A tyrosine in a surface loop, just past a helix and next to a proline and an aspartate, was the landmark of this site on a bacterial SnoaL-like protein. No binding was measured, and every structure and outcome here came from a prediction model.

Target sequence: MLTEHKAKEFAEHWIQAWNNHDIESIVSHYAGDVEYFSPFLTRLANNPHGTLRGKWALKEYLAKGLAAYPDLNFVLKNVLFGVRSIVIQYQSVNNLNASEVFEFDENGLVSRVQCHYDKW

Starting antibody Fv: VH: EVQLVESGGGVVQPGGSLRLSCAASGFTGIVHYMSWIRQAPGKGLEWVSGIVVIGDLTYYRDSVKGRFTISRDNSRKTLYLQMNSLRAEDTAVYYCARIDRGLENRTIEFYWGQGTTVTVSS VL: DIVMTQTPLSLPVTPGEPASISCRSNQDLPEIAGDNFVEWYLQKPGQSPRLLIYKASNRASGVPDRFSGSGAGTDFTLRISRVEAEDVGVYYCMQRSVTSSTFGQGTKVDIK

The predicted pose of the binder on its target:
């Protein structure tokens, strides 16, 4: 079951994977059939609905983000706990305040992500 | 001390092939994106192809799709452009360019080579 | 396809005076996290292009502060506050996307 310690450990590993620009480590957090929602999908992936499904489509999208921001360095701010879910609050690129809601499947992998930012 | 050096240009007949190389040396940053840009004699700059290093995602301008292939060697130090089915309009100076993240300060660093000349003529 | 149109194509300048170059795209450019991915380059005769401005308004390292960039959406501008003789050459704008990039046709800047 999800504990505070496990949630903080997940968040720290996720942030570290991003800050190392380690795409394989980043995507290892996600289920193969992950649903991913982000307003930036319209801009980086020509995806007007802001949604994608599947780990491999997600990997391509995230690689584009890393290419657009070679200086990316996320700063963890807070971790909030929910039912089989967490919210990771962090400072993103361009000083954006970001919140991502992660929902976990029964295997402990992220099955659904809702990304939120304070600007576009 | 940082250098991008293109090579492999030359004179070739229409329908021929060339392979351009871009050797990198002296870099301390982490490469994120590499590309080929060309300039026909007396003309402007034209992006040809790019590779997103993370994920090895390759992209091409429409006029070269299916004829040109961008790639990197296993050491990740040399960028290539394989050019097949060359046409007169491919005649240009070809530049190698890259975007890095600086290790020390995480700055975005842009680099260009000096170019190599490709001439396609009958 | 995104098309970047520069005006003017030829810009005679007087040293000490301001100058500006316009770059217009045929459609709104992709904006990511509030950034407009437009670059400006100067190519002097016989040389490789030199980056002046990236992300529409950020000066590249070593570029004098007399160069500035601005713009959003479809309209972008490079300004030189006081032109110097060394500023002659061909200026290019470019939109950068991850999947492709497009240059304007260039603006040749010469001394009057």
């Amino acid at each position: 079951m999800l504990t505070e310690h496990k949630a903080k450990e997940f968040a720290e590993h996720w942030i570290q994977a991003w800050n190392n620009h380690d795409i394989e480590s980043i995507v290892s957090h996600y289920a193969g059939d992950v649903e991913y929602f982000s307003p930036f999908l319209t801009r980086l992936a020509n995806n007007p609905h802001g949604t994608l499904r599947g780990k491999w489509a997600l990997k391509e999208y995230l690689a584009k983000g890393l290419a657009a921001y070679p200086d990316l360095n996320f700063v963890l701010k807070n971790v909030l706990f929910g039912v089989r879910s967490i919210v990771i609050q962090y400072q993103s690129v361009n000083n954006l305040n970001a919140s991502e809601v992660f929902e976990f499947d029964e295997n402990g992998l992220v099955s659904r992500v809702q990304c939120h930012y304070d600007k576009w | 001390e940082v250098q991008l050096v293109e090579s492999g240009g030359g004179v070739v007949q229409p329908g021929g092939s060339l392979r351009l190389s871009c050797a990198a040396s002296g870099f301390t940053g982490i490469v994120h994106y590499m590309s080929w840009i060309r300039q026909a004699p007396g003309k402007g700059l034209e992006w040809v192809s790019g590779i997103v290093v993370i994920g090895d995602l390759t992209y091409y301008r429409d006029s070269v799709k299916g004829r040109f292939t961008i790639s990197r060697d296993n050491s990740r130090k040399t960028l290539y452009l394989q050019m097949n089915s060359l046409r007169a309009e491919d005649t240009a100076v070809y530049y190698c360019a890259r975007i890095d993240r600086g290790l020390e300060n995480r700055t975005i660093e842009f680099y260009w080579g000096q170019g190599t000349t490709v001439t396609v003529s009958s | 396809d995104i098309v970047m149109t520069q005006t003017p194509l030829s810009l005679p300048v007087t040293p000490g005076e301001p100058a500006s170059i316009s770059c217009r795209s045929n459609q709104d450019l992709p904006e990511i996290a509030g950034d407009n991915f437009v670059e400006w380059y100067l190519q002097k005769p016989g040389q490789s292009p030199r980056l002046l401005i990236y992300k529409a308004s950020n000066r590249a390292s070593g570029v004098p502060d007399r160069f500035s960039g601005s713009g959003a959406g479809t309209d972008f501008t490079l300004r030189i506050s006081r032109v110097e003789a060394e500023d002659v050459g061909v200026y290019y704008c470019m939109q950068r996307s991850v999947t492709s990039s497009t240059f304007g046709q260039g603006t040749k800047v010469d001394i009057k």

Numbering runs sequentially along each chain. Antibody residues always carry a heavy-chain or light-chain label, and all others are the target's. At the start, light-chain CDR-L1 surrounded that tyrosine, Tyr69, and reached Arg43, Leu44 and Asn94. Heavy-chain CDR-H1 and CDR-H3 covered His21, Pro70 and Asp71 between them, while CDR-H2 lay along the helix carrying Glu60 to Ala67.

The first candidate combined heavy-chain D100F with light-chain D35E, and its predicted binding was weaker than the starting design's. In CDR-L1, light-chain Asp35 had hydrogen-bonded to Tyr69 and Asn94, whereas glutamate merely rested against Asn94, and neighbouring backbone hydrogen bonds vanished too. The extra methylene probably misplaced the carboxylate. In CDR-H3, heavy-chain Phe100 lost the aspartate's faint contact with Pro70, so either mutation could have contributed.

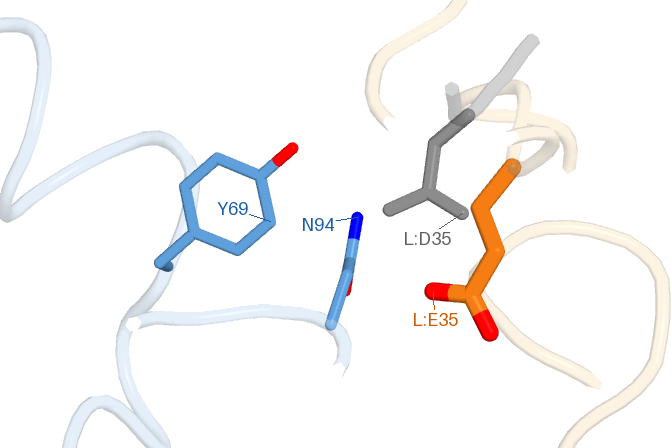
Light-chain D35E with Tyr69 and Asn94, showing the old side chain in gray, the new one in orange and target residues in blue. In every panel, a dashed line is a polar contact in that particular model; a bond that most other predictions lack is treated as absent in the text.

The binder bearing heavy-chain V52I/T107G was predicted to stick better than the starting design, and became the running best. Heavy-chain Val52 had touched only Ala67, but isoleucine also reached Ala63 and Lys64, plausibly a fuller hydrophobic fit against the helix. Heavy-chain Gly107, in CDR-H3, brushed Asp71, and light-chain Lys55 gained a hydrogen bond to the Ala68 backbone. The credit could not be divided between the mutations.

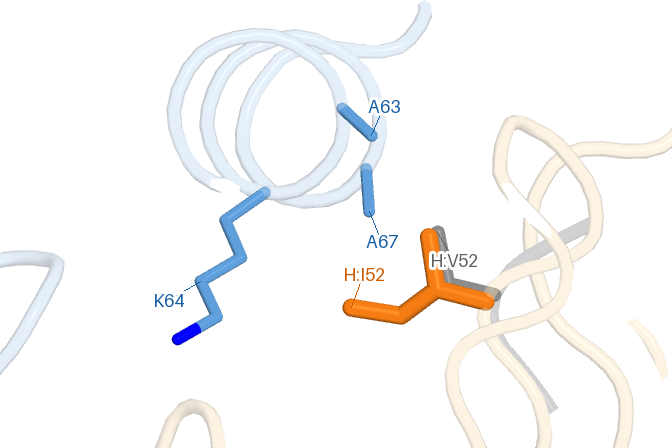
Heavy-chain V52I with Ala63, Lys64 and Ala67.

The light-chain P30L variant bound better in the model and was carried forward. Proline had only grazed Arg43, while leucine settled against it, and nearby light-chain Ile32 traded Arg43 for Phe40 and Tyr69. Arginine's long aliphatic stem suits a nonpolar partner, and removing proline may also have let CDR-L1 seat itself better.

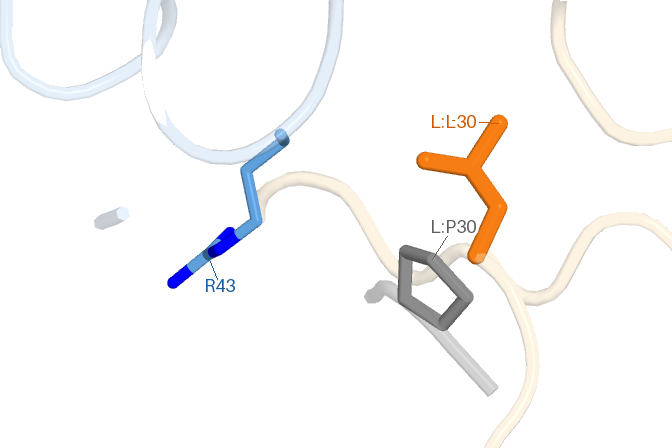
Light-chain P30L with Arg43.

Swapped into the running best, heavy-chain I52Q/D100L impaired predicted binding. Glutamine kept Ala67 but lost Ala63 and Lys64, and a polar amide seemed ill suited to those methyl groups. Heavy-chain Leu100 made no lasting contact. Both hydrophobic replacements of heavy-chain Asp100 had now appeared in weaker candidates, though neither was tested alone.

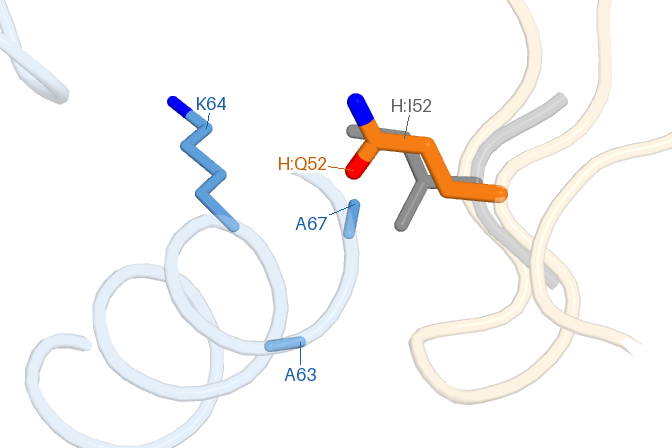
Heavy-chain I52Q with Ala63, Lys64 and Ala67.

Heavy-chain I108V seemed to do nothing to predicted binding and was not kept. Valine lay against Pro70 and Asp71 just as isoleucine had, suggesting that this CDR-H3 position could spare a carbon.

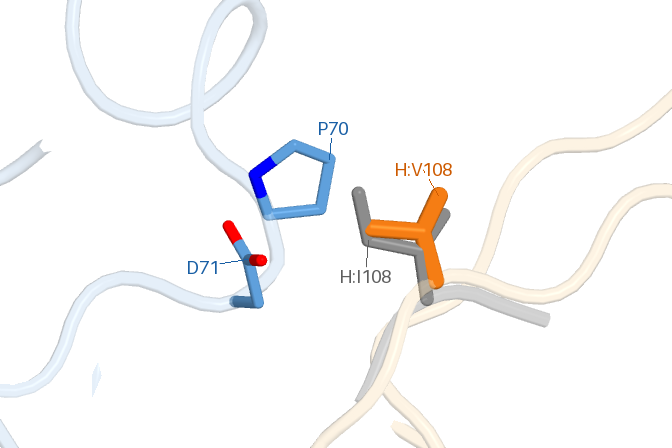
Heavy-chain I108V with Pro70 and Asp71.

For light-chain K55F, in CDR-L2, computed binding was weaker than that of the running best. The ring still touched Tyr69 but could not replace lysine's hydrogen bond to the Ala68 backbone. This spot, close to the acidic Asp71, apparently wanted a hydrogen-bond donor or positive charge as well as bulk.

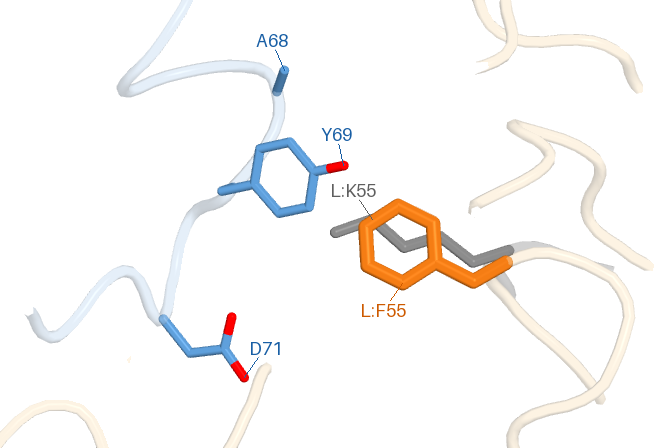
Light-chain K55F with Ala68, Tyr69 and Asp71.

With heavy-chain I52F/R106K, the binder was expected to stick about as well as the running best, which stayed in place. Like glutamine, phenylalanine retained only Ala67, so losing Ala63 and Lys64 was not necessarily costly. Compensation may have come from heavy-chain Ile54 reaching Ala63 and heavy-chain His32 shifting from His21 to Ala67. Heavy-chain Lys106 gave up only a marginal contact with Asp71.

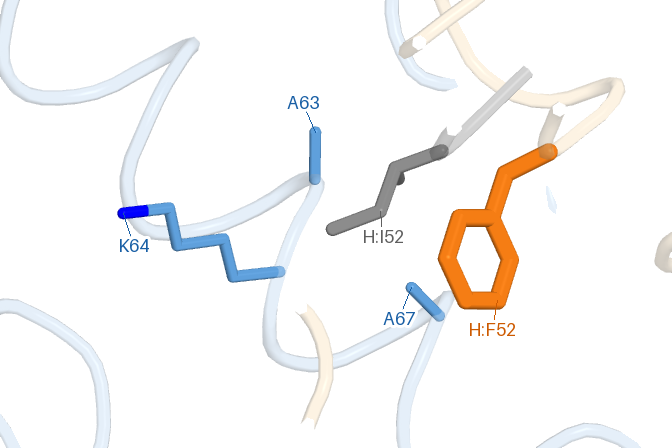
Heavy-chain I52F with Ala63, Lys64 and Ala67.

The heavy-chain R106G variant bound about as well in the prediction and was set aside. Glycine skimmed Asp71 as arginine had, while heavy-chain Arg101 exchanged a hydrogen bond to the Asn19 backbone for one to His21. The deleted CDR-H3 side chain seemed to have been contributing little.

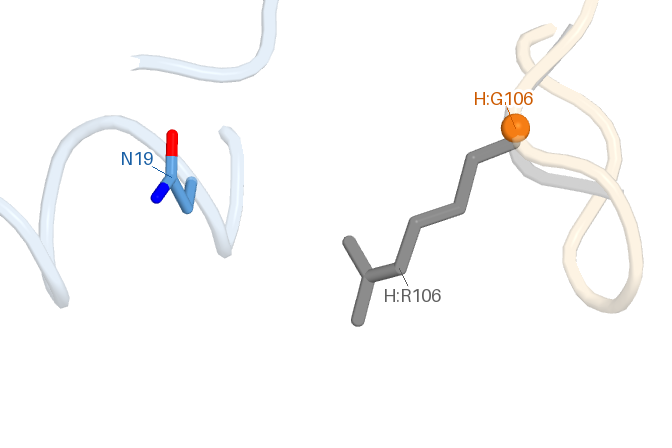
Heavy-chain R106G with Asn19.

Introducing heavy-chain Y59L reduced modelled binding. This CDR-H2 tyrosine had only brushed Lys64, and leucine made no stable contact. Farther away, heavy-chain His32 left His21 and Leu66 for Ala67, but that shift had been tolerated before, so the contacts did not really explain the drop.

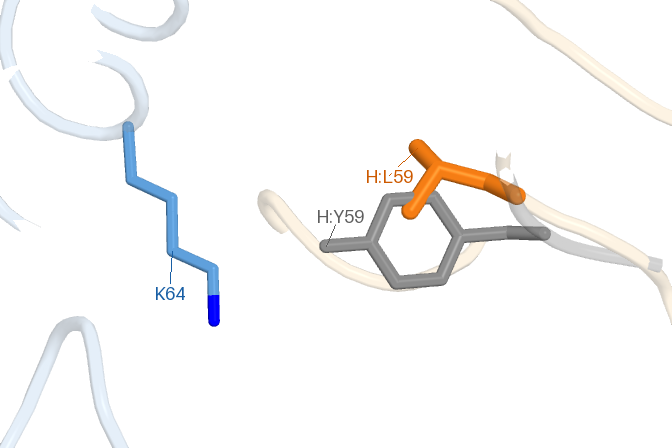
Heavy-chain Y59L with Lys64.

Light-chain L30K/K55S seemed to hurt predicted binding badly. Light-chain Lys30 still touched Arg43 but put one positive charge beside another. Light-chain Glu31 lost its backbone hydrogen bond to Arg43, and light-chain Ile32 came away from Phe40 and Leu44. Meanwhile light-chain Ser55 reached neither Ala68 nor Tyr69. Repulsion and lost reach probably both mattered.

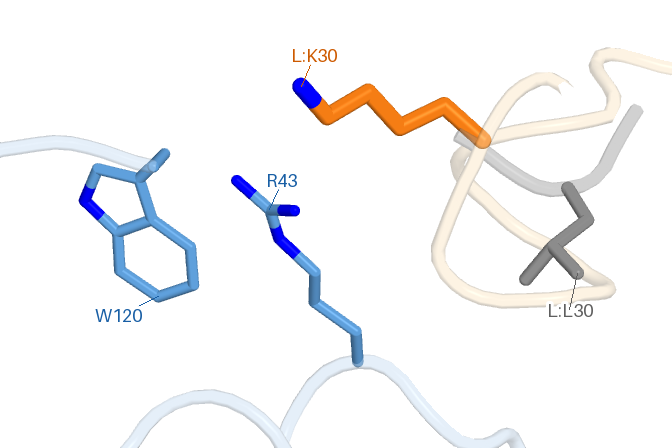
Light-chain L30K with Arg43 and Trp120.

When heavy-chain Y59R was paired with light-chain F37L, predicted binding was far weaker than that of the running best. The arginine formed a salt bridge with Glu60 but also sat near the like-charged Lys64. In CDR-L1, light-chain Phe37 had lain against Ala68 and Tyr69, and leucine kept only Ala68. Losing the contact between aromatic residues was a plausible cause, though this pair alone could not establish it.

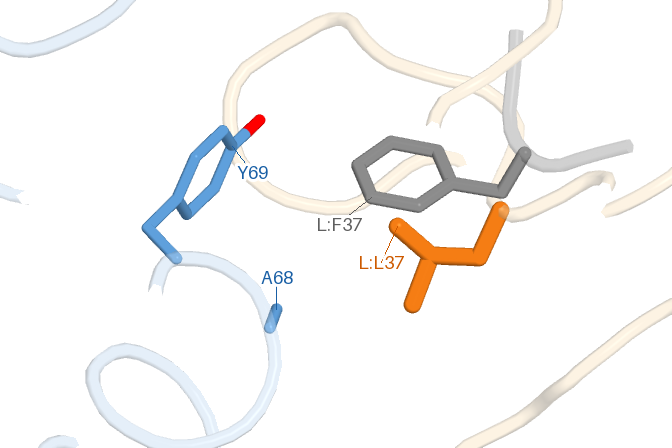
Light-chain F37L with Ala68 and Tyr69.

The binder carrying heavy-chain I108V and light-chain F37Y was predicted to stick much worse than the running best. The valine kept its contacts and had been neutral alone, which pointed to the tyrosine. It hydrogen-bonded to the Ala68 backbone but lost Tyr69, and light-chain Lys55 lost its own bond to Ala68. The added hydroxyl may have displaced the ring and competed with the lysine.

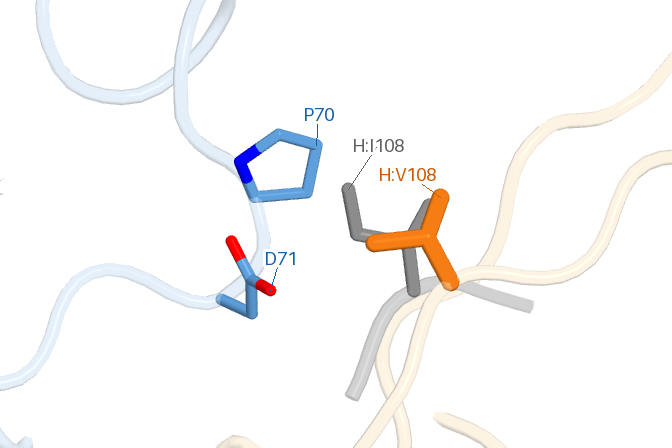
Heavy-chain I108V with Pro70 and Asp71.

On its own, the heavy-chain Y59R variant was computed to bind about as well as the running best and was not adopted. Arginine again approached Lys64, this time without the Glu60 salt bridge. Its neutrality implicated light-chain F37L in the earlier large loss. With arginine tolerated and leucine not, this position may have favored a long or polar side chain.

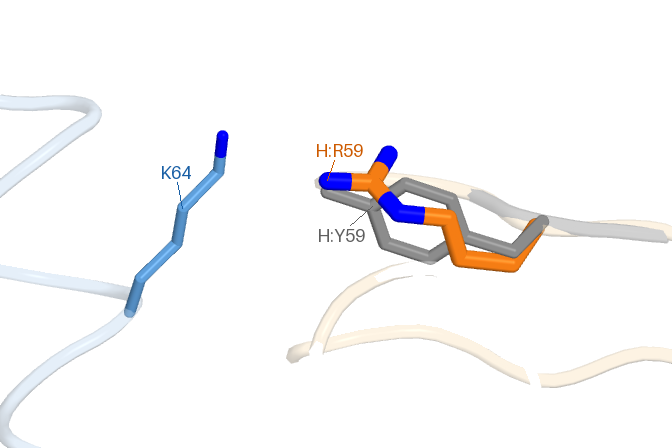
Heavy-chain Y59R with Lys64.

Placed in the running best, heavy-chain R101Q/G107S severely impaired predicted binding. Heavy-chain Arg101 had hydrogen-bonded to the Asn19 backbone and spread across His21, Pro70 and Asp71, whereas the shorter, uncharged glutamine retained only Pro70. Heavy-chain Ser107 lost glycine's light touch on Asp71. The arginine looked like the larger loss, although serine could also have altered the shape of CDR-H3.

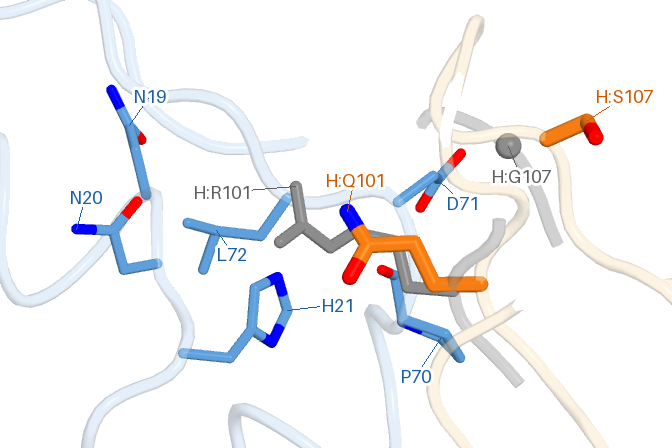
Heavy-chain R101Q/G107S with Asn19, Asn20, His21, Pro70, Asp71 and Leu72.

Heavy-chain I54G together with light-chain K55R seemed to help predicted binding, giving a new running best. Light-chain Arg55 stayed against Tyr69 and replaced the Ala68 hydrogen bond with a salt bridge to Asp71. Heavy-chain Gly54 surrendered isoleucine's packing against Ile23 and Leu66, only skimming Ile23, Lys59 and Ala63. Heavy-chain Arg101 added hydrogen bonds to His21 and the Leu72 backbone. The salt bridge was an appealing explanation, but glycine might also have relaxed CDR-H2.

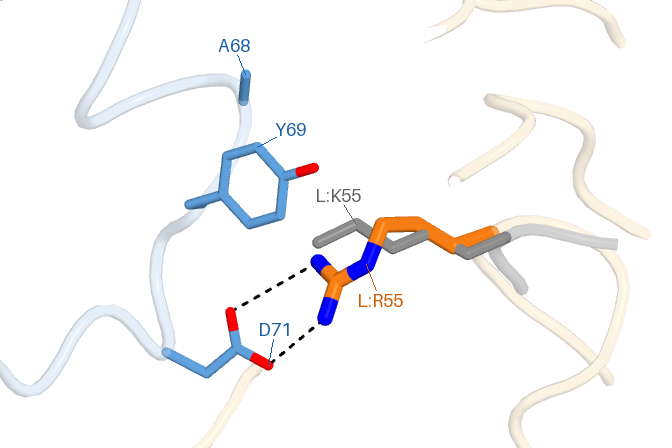
Light-chain K55R with Ala68, Tyr69 and Asp71.

For light-chain G34V/D35T, modelled binding was far weaker than that of the running best. Threonine lost the aspartate's hydrogen bond to Tyr69 and its contact with Asn94, and light-chain Ala33 lost its backbone bond to Asn94. Light-chain Val34 merely grazed Tyr69, where glycine had grazed Asn94. Adjacent beta-branched residues may have distorted CDR-L1, on top of removing the carboxylate.

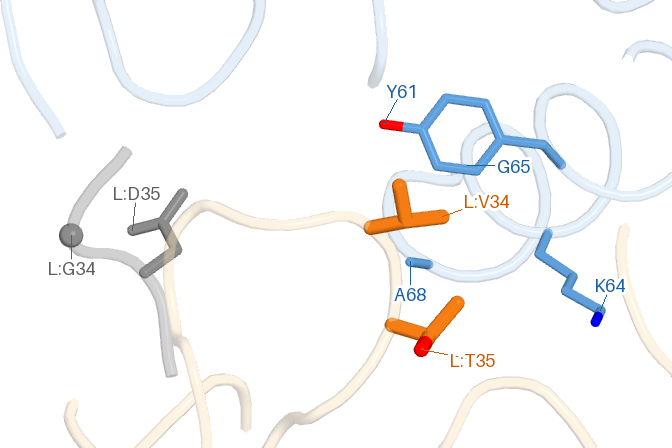
Light-chain G34V/D35T, with the old binder laid onto the new pose, alongside Tyr61, Lys64, Gly65 and Ala68.

The best design overall carried heavy-chain V52I/I54G/T107G and light-chain P30L/K55R. Its predicted binding was far better than the start's, and its interface was modelled with confidence.

Final sequence: VH: EVQLVESGGGVVQPGGSLRLSCAASGFTGIVHYMSWIRQAPGKGLEWVSGIIVGGDLTYYRDSVKGRFTISRDNSRKTLYLQMNSLRAEDTAVYYCARIDRGLENRGIEFYWGQGTTVTVSS VL: DIVMTQTPLSLPVTPGEPASISCRSNQDLLEIAGDNFVEWYLQKPGQSPRLLIYRASNRASGVPDRFSGSGAGTDFTLRISRVEAEDVGVYYCMQRSVTSSTFGQGTKVDIK

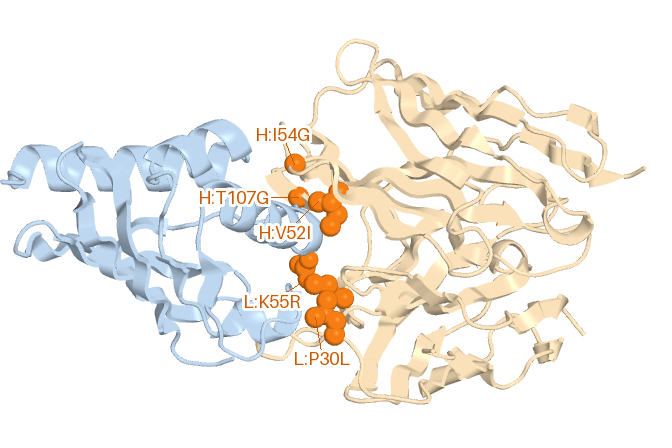
The whole final complex, with the target in pale blue, the binder in pale orange and side chains that differ from the start as orange spheres.

Above all, the predictions favored a close fit around the loop from Tyr69 to Asp71. That meant phenylalanine at light-chain 37 against Tyr69, aspartate at light-chain 35 to hydrogen-bond with it, and a long cation at light-chain 55, where arginine could reach Asp71. Across the loop, they favored arginine at heavy-chain 101, spanning His21, Pro70 and nearby backbone groups. Nonpolar side chains suited the flanks, with leucine at light-chain 30 against Arg43, isoleucine at light-chain 32 against Phe40 and Leu44, and isoleucine at heavy-chain 52 against the helix. Heavy-chain 106 tolerated glycine and heavy-chain 108 tolerated valine.

The predictions argued against replacing light-chain Phe37, even with tyrosine, removing the charge at light-chain 55, or putting leucine at heavy-chain 59. Paired mutations also cast suspicion on a positive charge beside Arg43 and on replacing light-chain Gly34, light-chain Asp35, heavy-chain Asp100 or heavy-chain Arg101. A new hydrogen bond or salt bridge did not rescue the candidates in which light-chain 37 lost contact with Tyr69.